# Comparing minibinder variants against a RES domain-containing protein

The target is a RES domain-containing protein from the Terrabacteria group.

Target sequence: MSHPIVNRYEEACQVIEDLGVVPLSNFIPGQPSLVSITQEAAWHTGTGTDPWLWRDRFAGEGVAAYGRFRAGKPLLISREIFPLVRCLLAPSETVADRYAAGILARPAARIYECVQGNEGIDVRTLRMLTGMQGTSDKRAFDGSLTDLQSTADIVISGISERLNEHGNKSGWNSTCYMLADHWMELHGIASVQFTREEAKTKLFAWIEQRWDESAIRYLERKFE

Starting binder: GMTKEELRAEIERILREGLGDDIDDFLEDNADVDFDDSDFEDASLEGLEMAARFLRTASSIMDIYDSPFFNKYKGIILGAARIVRAQ

Backbone model:
């Protein structure tokens, strides 16, 4: 890994813009990650230099789409290329059609509809409104969130604080979700109308000038 | 600075509030990890401080797994989770 170390949020934003796709951790061979371009000692400090906290800022400020896009692990995808990536990942069928066809499970369809009706909903409220608050529902709920991110139907949009009855922060923050279409609209990111094949050609032409060959092969395999 | 006892109490509180009823799933998802209660109870002051820092910034179980540093602290975290579940 040869990318210079960055120490500020704005510098990390520039890396994301330059590379287009930045994984949180070192799971893409030959590709810089948020871990590899930052100081280990800064992680989980809770300070302004903490790259862990930047994840939600990238999403909330429209710098990068944040989610488990097809790779199964968190990716940051720049605002510039996310519309193109979306053309590769998004099925032509609607969520409703995929559910009717047996491709998408009922919990995922319910979650999608709930997010659609409540853009920016926090995960705890989402679990409540979809009726999946039981301990036996947690695995299906999490799997459905991952499935919907994998096809870029939803994205992580930020975090919200959890407050106790006294108005003080209590427990963990809650991850928030939006439909990918709404997130793009909210941040002024225009959709593009390419076929999957056109989008693949354009994306791979873009990254050929920027990425190591091993990273290109990884992405080709994962975004098939 | 906080004492070991204060840090243990804080870690237990964060996990209780953050995991709640999902603690069984969390432990089951990590059943193949080699750990026991002593990973938490006998942890160094530095280990407890770093685990607490990690947990203060978490937002969900998925969030914990998304951190590239989970493996570094998971013995302490899982040990604490077992203690919390027993309560």
């Amino acid at each position: 890994m040869s990318h210079p170390i960055v120490n500020r949020y704005e510098e990390a934003c520039q890396v994301i813009e330059d590379l287009g796709v930045v994984p949180l951790s070192n799971f893409i061979p030959g590709q810089p990650s948020l871990v590899s371009i930052t100081q280990e000692a800064a992680w989980h400090t809770g300070t302004g230099t903490d790259p862990w906290l930047w994840r939600d800022r990238f999403a909330g400020e429209g710098v990068a789409a944040y989610g488990r896009f097809r790779a199964g692990k968190p990716l940051l995808i720049s605002r510039e290329i996310f519309p193109l990536v979306r053309c590769l990942l998004a099925p032509s069928e609607t969520v409703a059609d995929r559910y009717a066809a047996g491709i998408l499970a009922r919990p995922a369809a319910r979650i999608y509809e709930c997010v659609q009706g409540n853009e920016g909903i926090d995960v705890r409220t989402l679990r409540m409104l979809t009726g999946m608050q039981g301990t036996s529902d947690k695995r299906a709920f999490d799997g459905s969130l991952t499935d919907l991110q994998s096809t870029a139907d939803i994205v992580i949009s930020g975090i919200s604080e959890r407050l106790n009855e006294h108005g003080n922060k209590s427990g963990w923050n809650s991850t928030c979700y939006m439909l990918a279409d709404h997130w793009m609209e909210l941040h002024g990111i225009a959709s593009v109308q390419f076929t999957r094949e056109e989008a693949k050609t354009k994306l791979f032409a873009w990254i050929e000038q920027r990425w190591d060959e091993s990273a290109i092969r990884y992405l080709e395999r994962k975004f098939e | 600075g906080m004492t070991k006892e204060e840090l243990r109490a804080e870690i237990e509180r964060i996990l209780r509030e953050g995991l709640g009823d999902d603690i069984d799933d969390f432990l089951e998802d990590n059943a193949d990890v080699d750990f026991d209660d002593s990973d938490f109870e006998d942890a160094s002051l530095e280990g407890l401080e770093m685990a607490a820092r990690f947990l203060r910034t978490a937002s969900s179980i998925m969030d914990i797994y998304d951190s590239p540093f989970f493996n570094k602290y998971k013995g302490i975290i899982l040990g604490a989770a077992r203690i919390v579940r027993a309560q």

All structures and binding effects here are model predictions, so experiments could show something different.

## 1. F54E

Phe54, in the binder's fourth helix, rests against the target's His44. Under F54E, the interface is predicted to become neither stronger nor weaker.

Glu54 lies against the same histidine. Since an acidic side chain does about as well, the phenyl ring probably offers no special advantage here. The starting design remains the baseline.

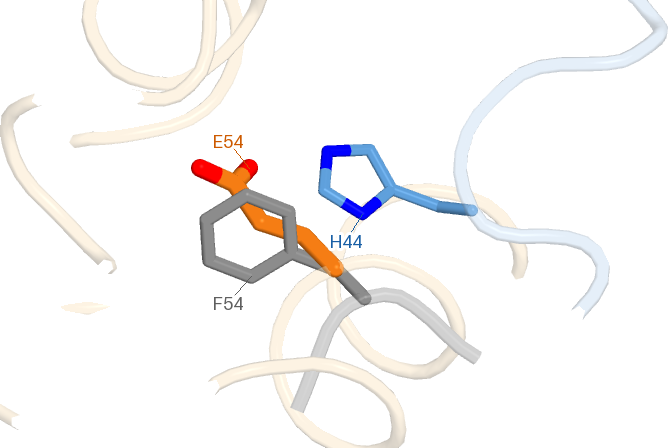
F54E beside the target's His44, with the old side chain in gray, the new one in orange and the target residue in blue. Here and below, any dashes link polar atoms that lie close in one sampled model; only those that persist from model to model count as bonds in the text.

## 2. R56K

Arg56, also in binder helix 4, only grazes the target's Lys169. The R56K mutant's predicted affinity probably stays level with the baseline.

Lys56 forms a hydrogen bond with Lys169 that involves the backbone. The edit keeps a long, positive side chain at a marginal contact, which may be why it matters so little. It is not carried forward.

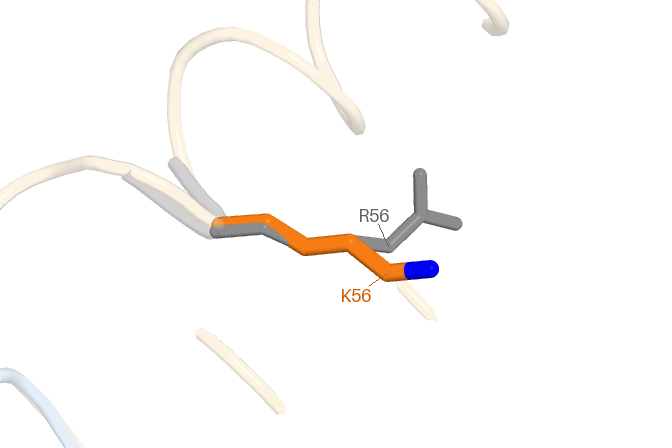
R56K, with no target residue near enough to be drawn.

## 3. A58T/F69L

The binder's Ala58 sits in a loop against target Trp172, while Phe69 in helix 6 touches target Glu40, Trp43 and His44. The computed effect of A58T/F69L on binding is neutral.

Thr58 stays on Trp172 and adds a backbone-to-backbone hydrogen bond with target Asn173, whereas Leu69 reaches only His44. Binder Leu55 and Ser67 gain packing against Trp172 and His44, respectively. Gains and losses may cancel, although each edit could also be neutral alone. Neither is kept.

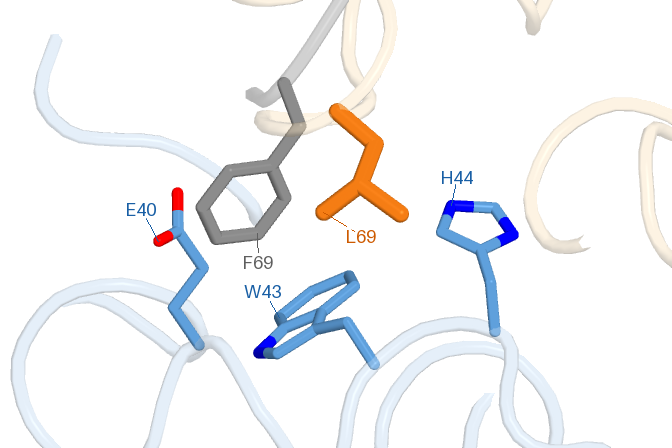
F69L with the target's Glu40, Trp43 and His44.

## 4. G18I/R53T

Gly18 in binder helix 1 hardly reaches target Trp172, and Arg53 in helix 4 leans on target Thr45. With G18I/R53T, the modelled interface is about as strong as before.

Ile18 now packs against Trp172, as does binder Glu17, and Thr53 touches target His44 and Thr45. However, binder Leu19, Leu55 and Ala58 lose contacts with Trp172. The pair seems to redistribute the hold on this tryptophan without tightening it, and the baseline is unchanged.

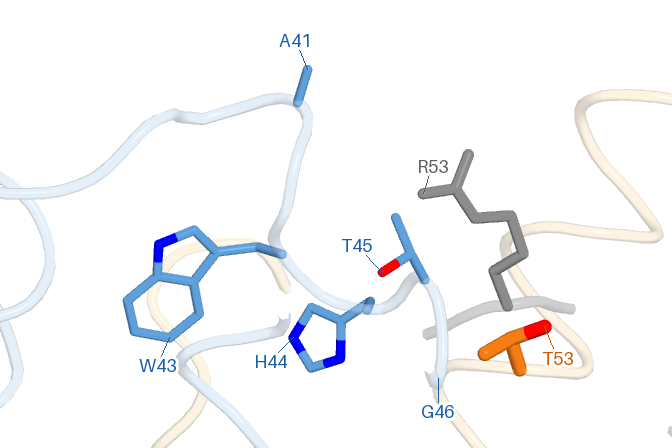
R53T with the target's Ala41, Trp43, His44, Thr45 and Gly46.

## 5. F54I

This edit returns to binder Phe54, whose ring lies against target His44. The F54I mutant's predicted affinity rises far above the baseline.

Ile54 still touches His44. Elsewhere, binder Phe69 picks up target Val35, and binder Asp22 loses its salt bridge to target Arg127. These changes do not readily explain so large a gain. One possibility is that a compact, branched hydrocarbon fits beside the histidine better than either a broad ring or a charged glutamate. F54I becomes the baseline.

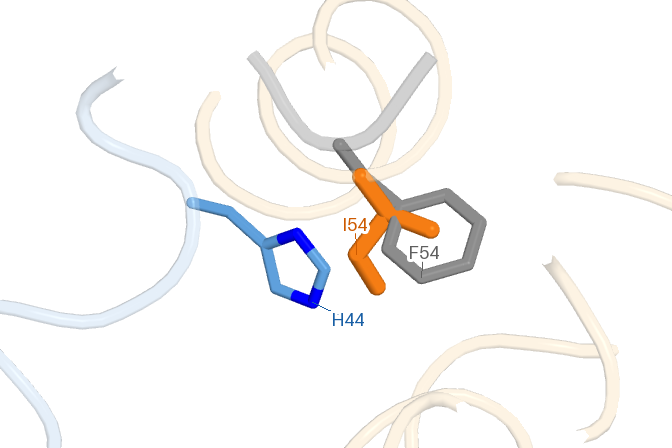
F54I next to the target's His44.

## 6. D66R

Asp66, in binder helix 5, forms a salt bridge with target Arg68 and lies against target Trp52 and Pro74. The predicted effect of D66R on binding is strongly negative.

Arg66 keeps that packing and hydrogen-bonds to target Tyr177, but it brings positive charge close to target Arg55 and Arg68. Turning attraction into repulsion is the likely cost. Binder Leu19 and Phe69 also lose touch with target Trp172 and Val35, respectively. Asp66 stays.

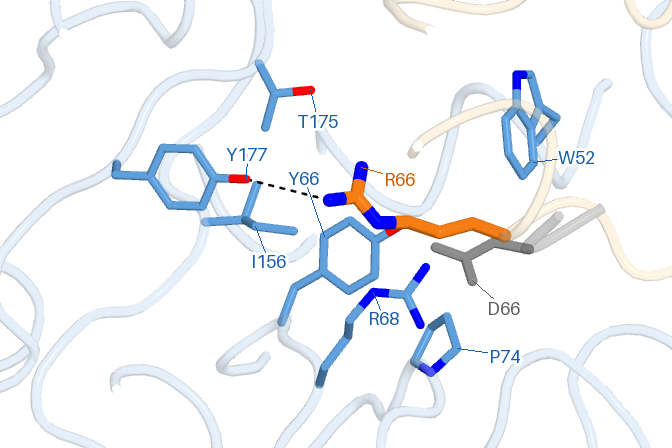
D66R among target residues including Trp52, Arg68, Pro74 and Tyr177.

## 7. D25E

Asp25, in binder helix 2, makes only glancing contact with target Thr135. Under D25E, the interface is expected to be neither stronger nor weaker.

The longer Glu25 reaches target Lys138, packing against it without forming a salt bridge. Contact between such flexible side chains probably adds little, and the edit is set aside.

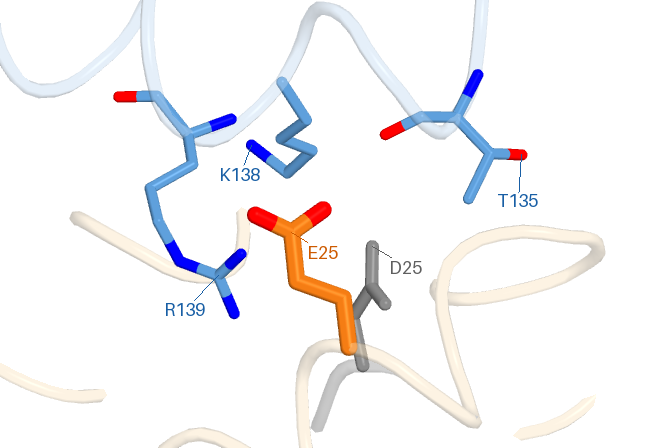
D25E with the target's Thr135, Lys138 and Arg139.

## 8. I54S

Here serine replaces the baseline's Ile54, which sits against target His44. The I54S mutant's computed affinity sinks far below the baseline.

Ser54 still touches His44, and binder Ala58 gains a backbone bond to target Asn173. However, binder Pro68 comes away from target Ser25, and binder Phe69 from target Val35. Phenylalanine, glutamate, isoleucine and serine all contact the histidine, so the quality of the fit presumably separates them. Serine may offer too little nonpolar surface. Ile54 is retained.

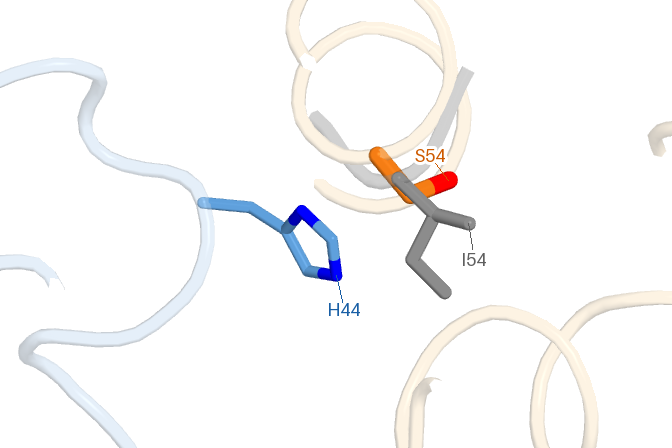
I54S beside the target's His44.

## 9. R85K

Arg85, near the end of binder helix 6, has no lasting contact with the target. The modelled effect of R85K on binding is neutral.

Lys85 has no lasting contact either. An edit that preserves charge away from the interface probably gives the target little to respond to, and the baseline keeps Arg85.

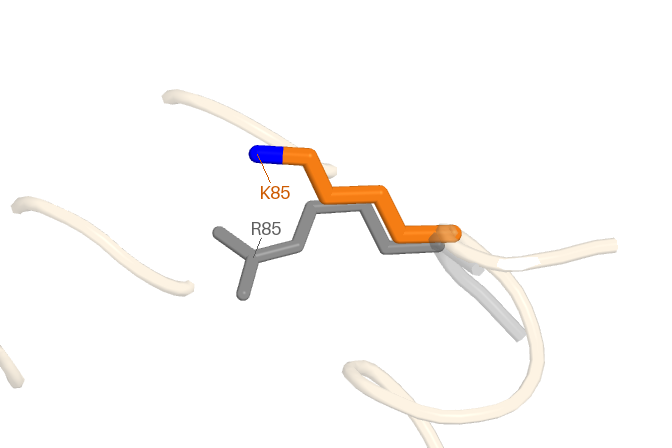
R85K, with no target residue close enough to show.

## 10. L19R/R53S

Leu19 in binder helix 1 rests on target Trp172. In this baseline, binder Arg53 touches target His44 and hydrogen-bonds to the backbone of target Ala41 and Trp43. Under L19R/R53S, the interface is predicted to weaken.

Arg19 leaves the tryptophan and lies against the like-charged target Arg124, while Ser53 keeps only His44. Binder Asp22 and Asp25 gain salt bridges to target Arg124 and Arg127, but binder Leu55 and Ser59 lose contacts with target Trp172 and Asn173. Charge repulsion, lost packing and lost hydrogen bonds could all contribute, so the cost cannot be assigned to either edit. Both are dropped.

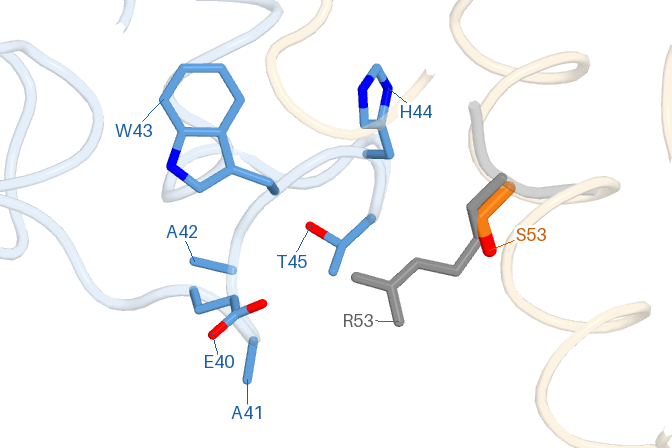
R53S with the target stretch from Glu40 to Thr45.

## 11. I14L

Ile14, in binder helix 1, packs against target Trp172. The I14L mutant's predicted affinity probably rises above the baseline.

Leu14 now meets Trp172 through a hydrogen bond involving the backbone. Binder Ala58 gains a backbone bond with target Asn173, binder Asp22 regains its salt bridge to target Arg127, and binder Asp25 reaches target Lys138. Moving the side chain's branch point outward may let the neighbouring segments settle more closely on the target. I14L joins F54I in the baseline.

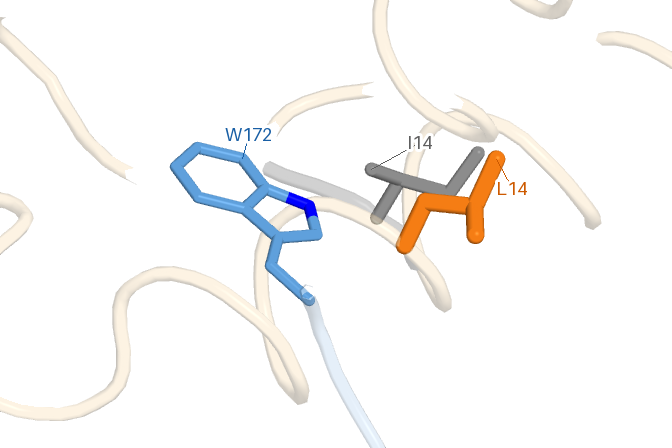
I14L with the target's Trp172.

## 12. D25Y/I61M

Binder Asp25 now touches target Lys138, while Ile61 in helix 5 only brushes target Lys138 and Trp172. The computed effect of D25Y/I61M on binding is positive.

Tyr25 lies against both Lys138 and target Arg139, and Met61 also packs against Lys138. Binder Ser59 gains packing and a backbone bond with target Thr175 while losing its bond to target Arg124, and binder Met62 leaves target Arg68.

Lysine and arginine have long hydrocarbon stems, which an aromatic ring or a flexible methionine can cover. That could explain why this pair helps where glutamate at position 25 does not, though neither edit is tested alone. Both enter the baseline.

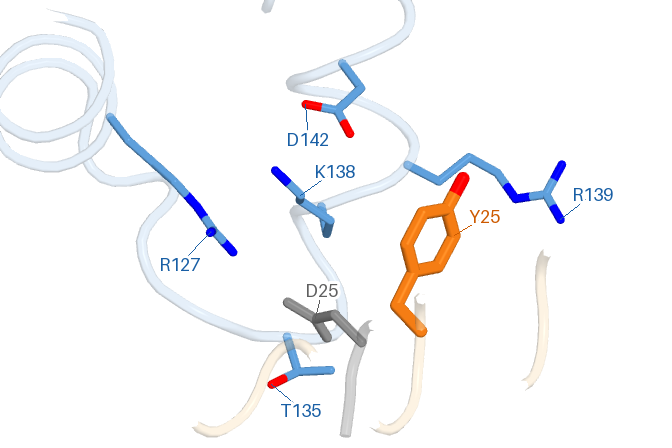
D25Y with the target's Arg127, Thr135, Lys138, Arg139 and Asp142.

## 13. D63W/S67Y

Asp63 in binder helix 5 forms a salt bridge with target Arg55, and Ser67 in the following loop hydrogen-bonds to target His44. Both also touch target Trp52. Under D63W/S67Y, the modelled interface becomes much weaker.

Trp63 lies against target Arg68 and Asp142 instead, and Tyr67 keeps Trp52 but loses the hydrogen bond. Backbone bonds shift too, appearing at target Gly171 and Asn173 while those from binder Leu55 and Ser59 disappear. The bulky rings probably disrupt a region suited to short polar side chains, but their separate effects are unknown. Neither edit is kept.

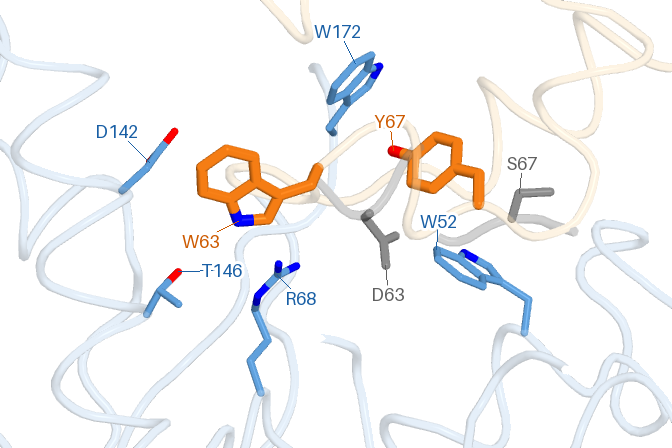
D63W/S67Y, with the old binder laid onto the new pose, near target Trp52, Arg68, Asp142, Thr146 and Trp172.

## 14. R53K

Binder Arg53 hydrogen-bonds to the backbone of target Ala41 and Trp43 and rests against target His44. The R53K mutant's affinity is expected to stay roughly level with the baseline.

Lys53 keeps the histidine contact without the hydrogen bonds. This suggests that those bonds contribute little, at least while a long, positive side chain remains. The baseline retains Arg53.

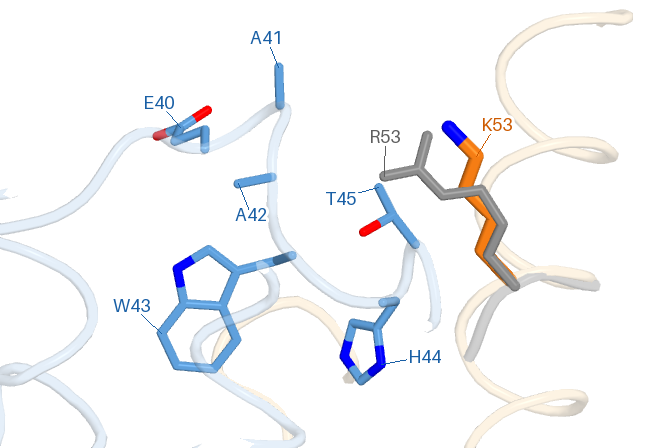
R53K alongside target residues Glu40 through Thr45.

## 15. A58W

The binder's loop residue Ala58 touches target Trp172 and shares a backbone hydrogen bond with target Asn173. The predicted effect of A58W on binding is negative.

Trp58 still touches Trp172 but loses the Asn173 bond. Binder Ser59 also parts from target Thr175, and binder Ile64 from Trp172. Threonine is tolerated here in the A58T/F69L mutant, so the likely problem is that the much larger indole displaces the loop. Ala58 stays.

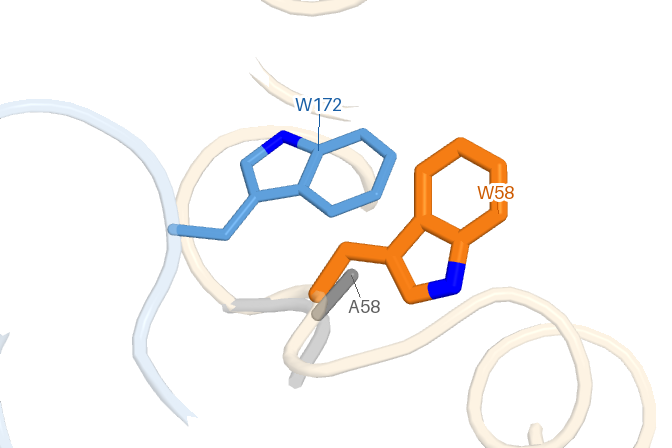
A58W next to the target's Trp172.

## The best design and what this target wants

The best design of the series is mutant 12, which carries I14L/D25Y/F54I/I61M. It is predicted to bind far better than the start, and its interface is modelled with confidence.

Final binder: GMTKEELRAEIERLLREGLGDDIDYFLEDNADVDFDDSDFEDASLEGLEMAARILRTASSMMDIYDSPFFNKYKGIILGAARIVRAQ

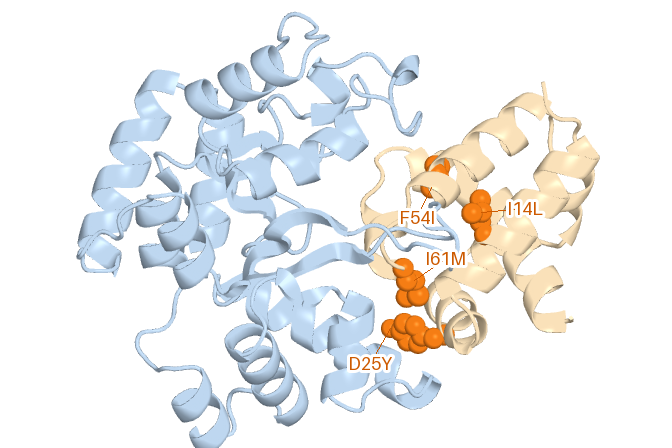
The final complex, with the target in pale blue, the binder in pale orange and the side chains that differ from the start as orange spheres.

Beside target His44, the predictions strongly favor isoleucine at binder position 54 over the aromatic, acidic and small polar alternatives tried. Around target Trp172, they favor the binder's Leu14 and a small residue at 58, which appears to let the loop pair its backbone with target Asn173 and Thr175. Binder Tyr25 and Met61 are favored as a pair at target Lys138 and Arg139.

The predictions also favor keeping binder Asp66 opposite target Arg68. Support for the binder's Leu19, Asp63 and Ser67 is less direct because it comes from paired edits, but it points to a nonpolar residue at 19, an acid at 63 and a small hydrogen-bonding residue at 67. Binder positions 53, 56 and 85 accept lysine as readily as arginine.

The changes to avoid, by these predictions, are positive charge next to the target's arginines, serine at binder position 54, and bulky rings at 58 or at 63 and 67 together.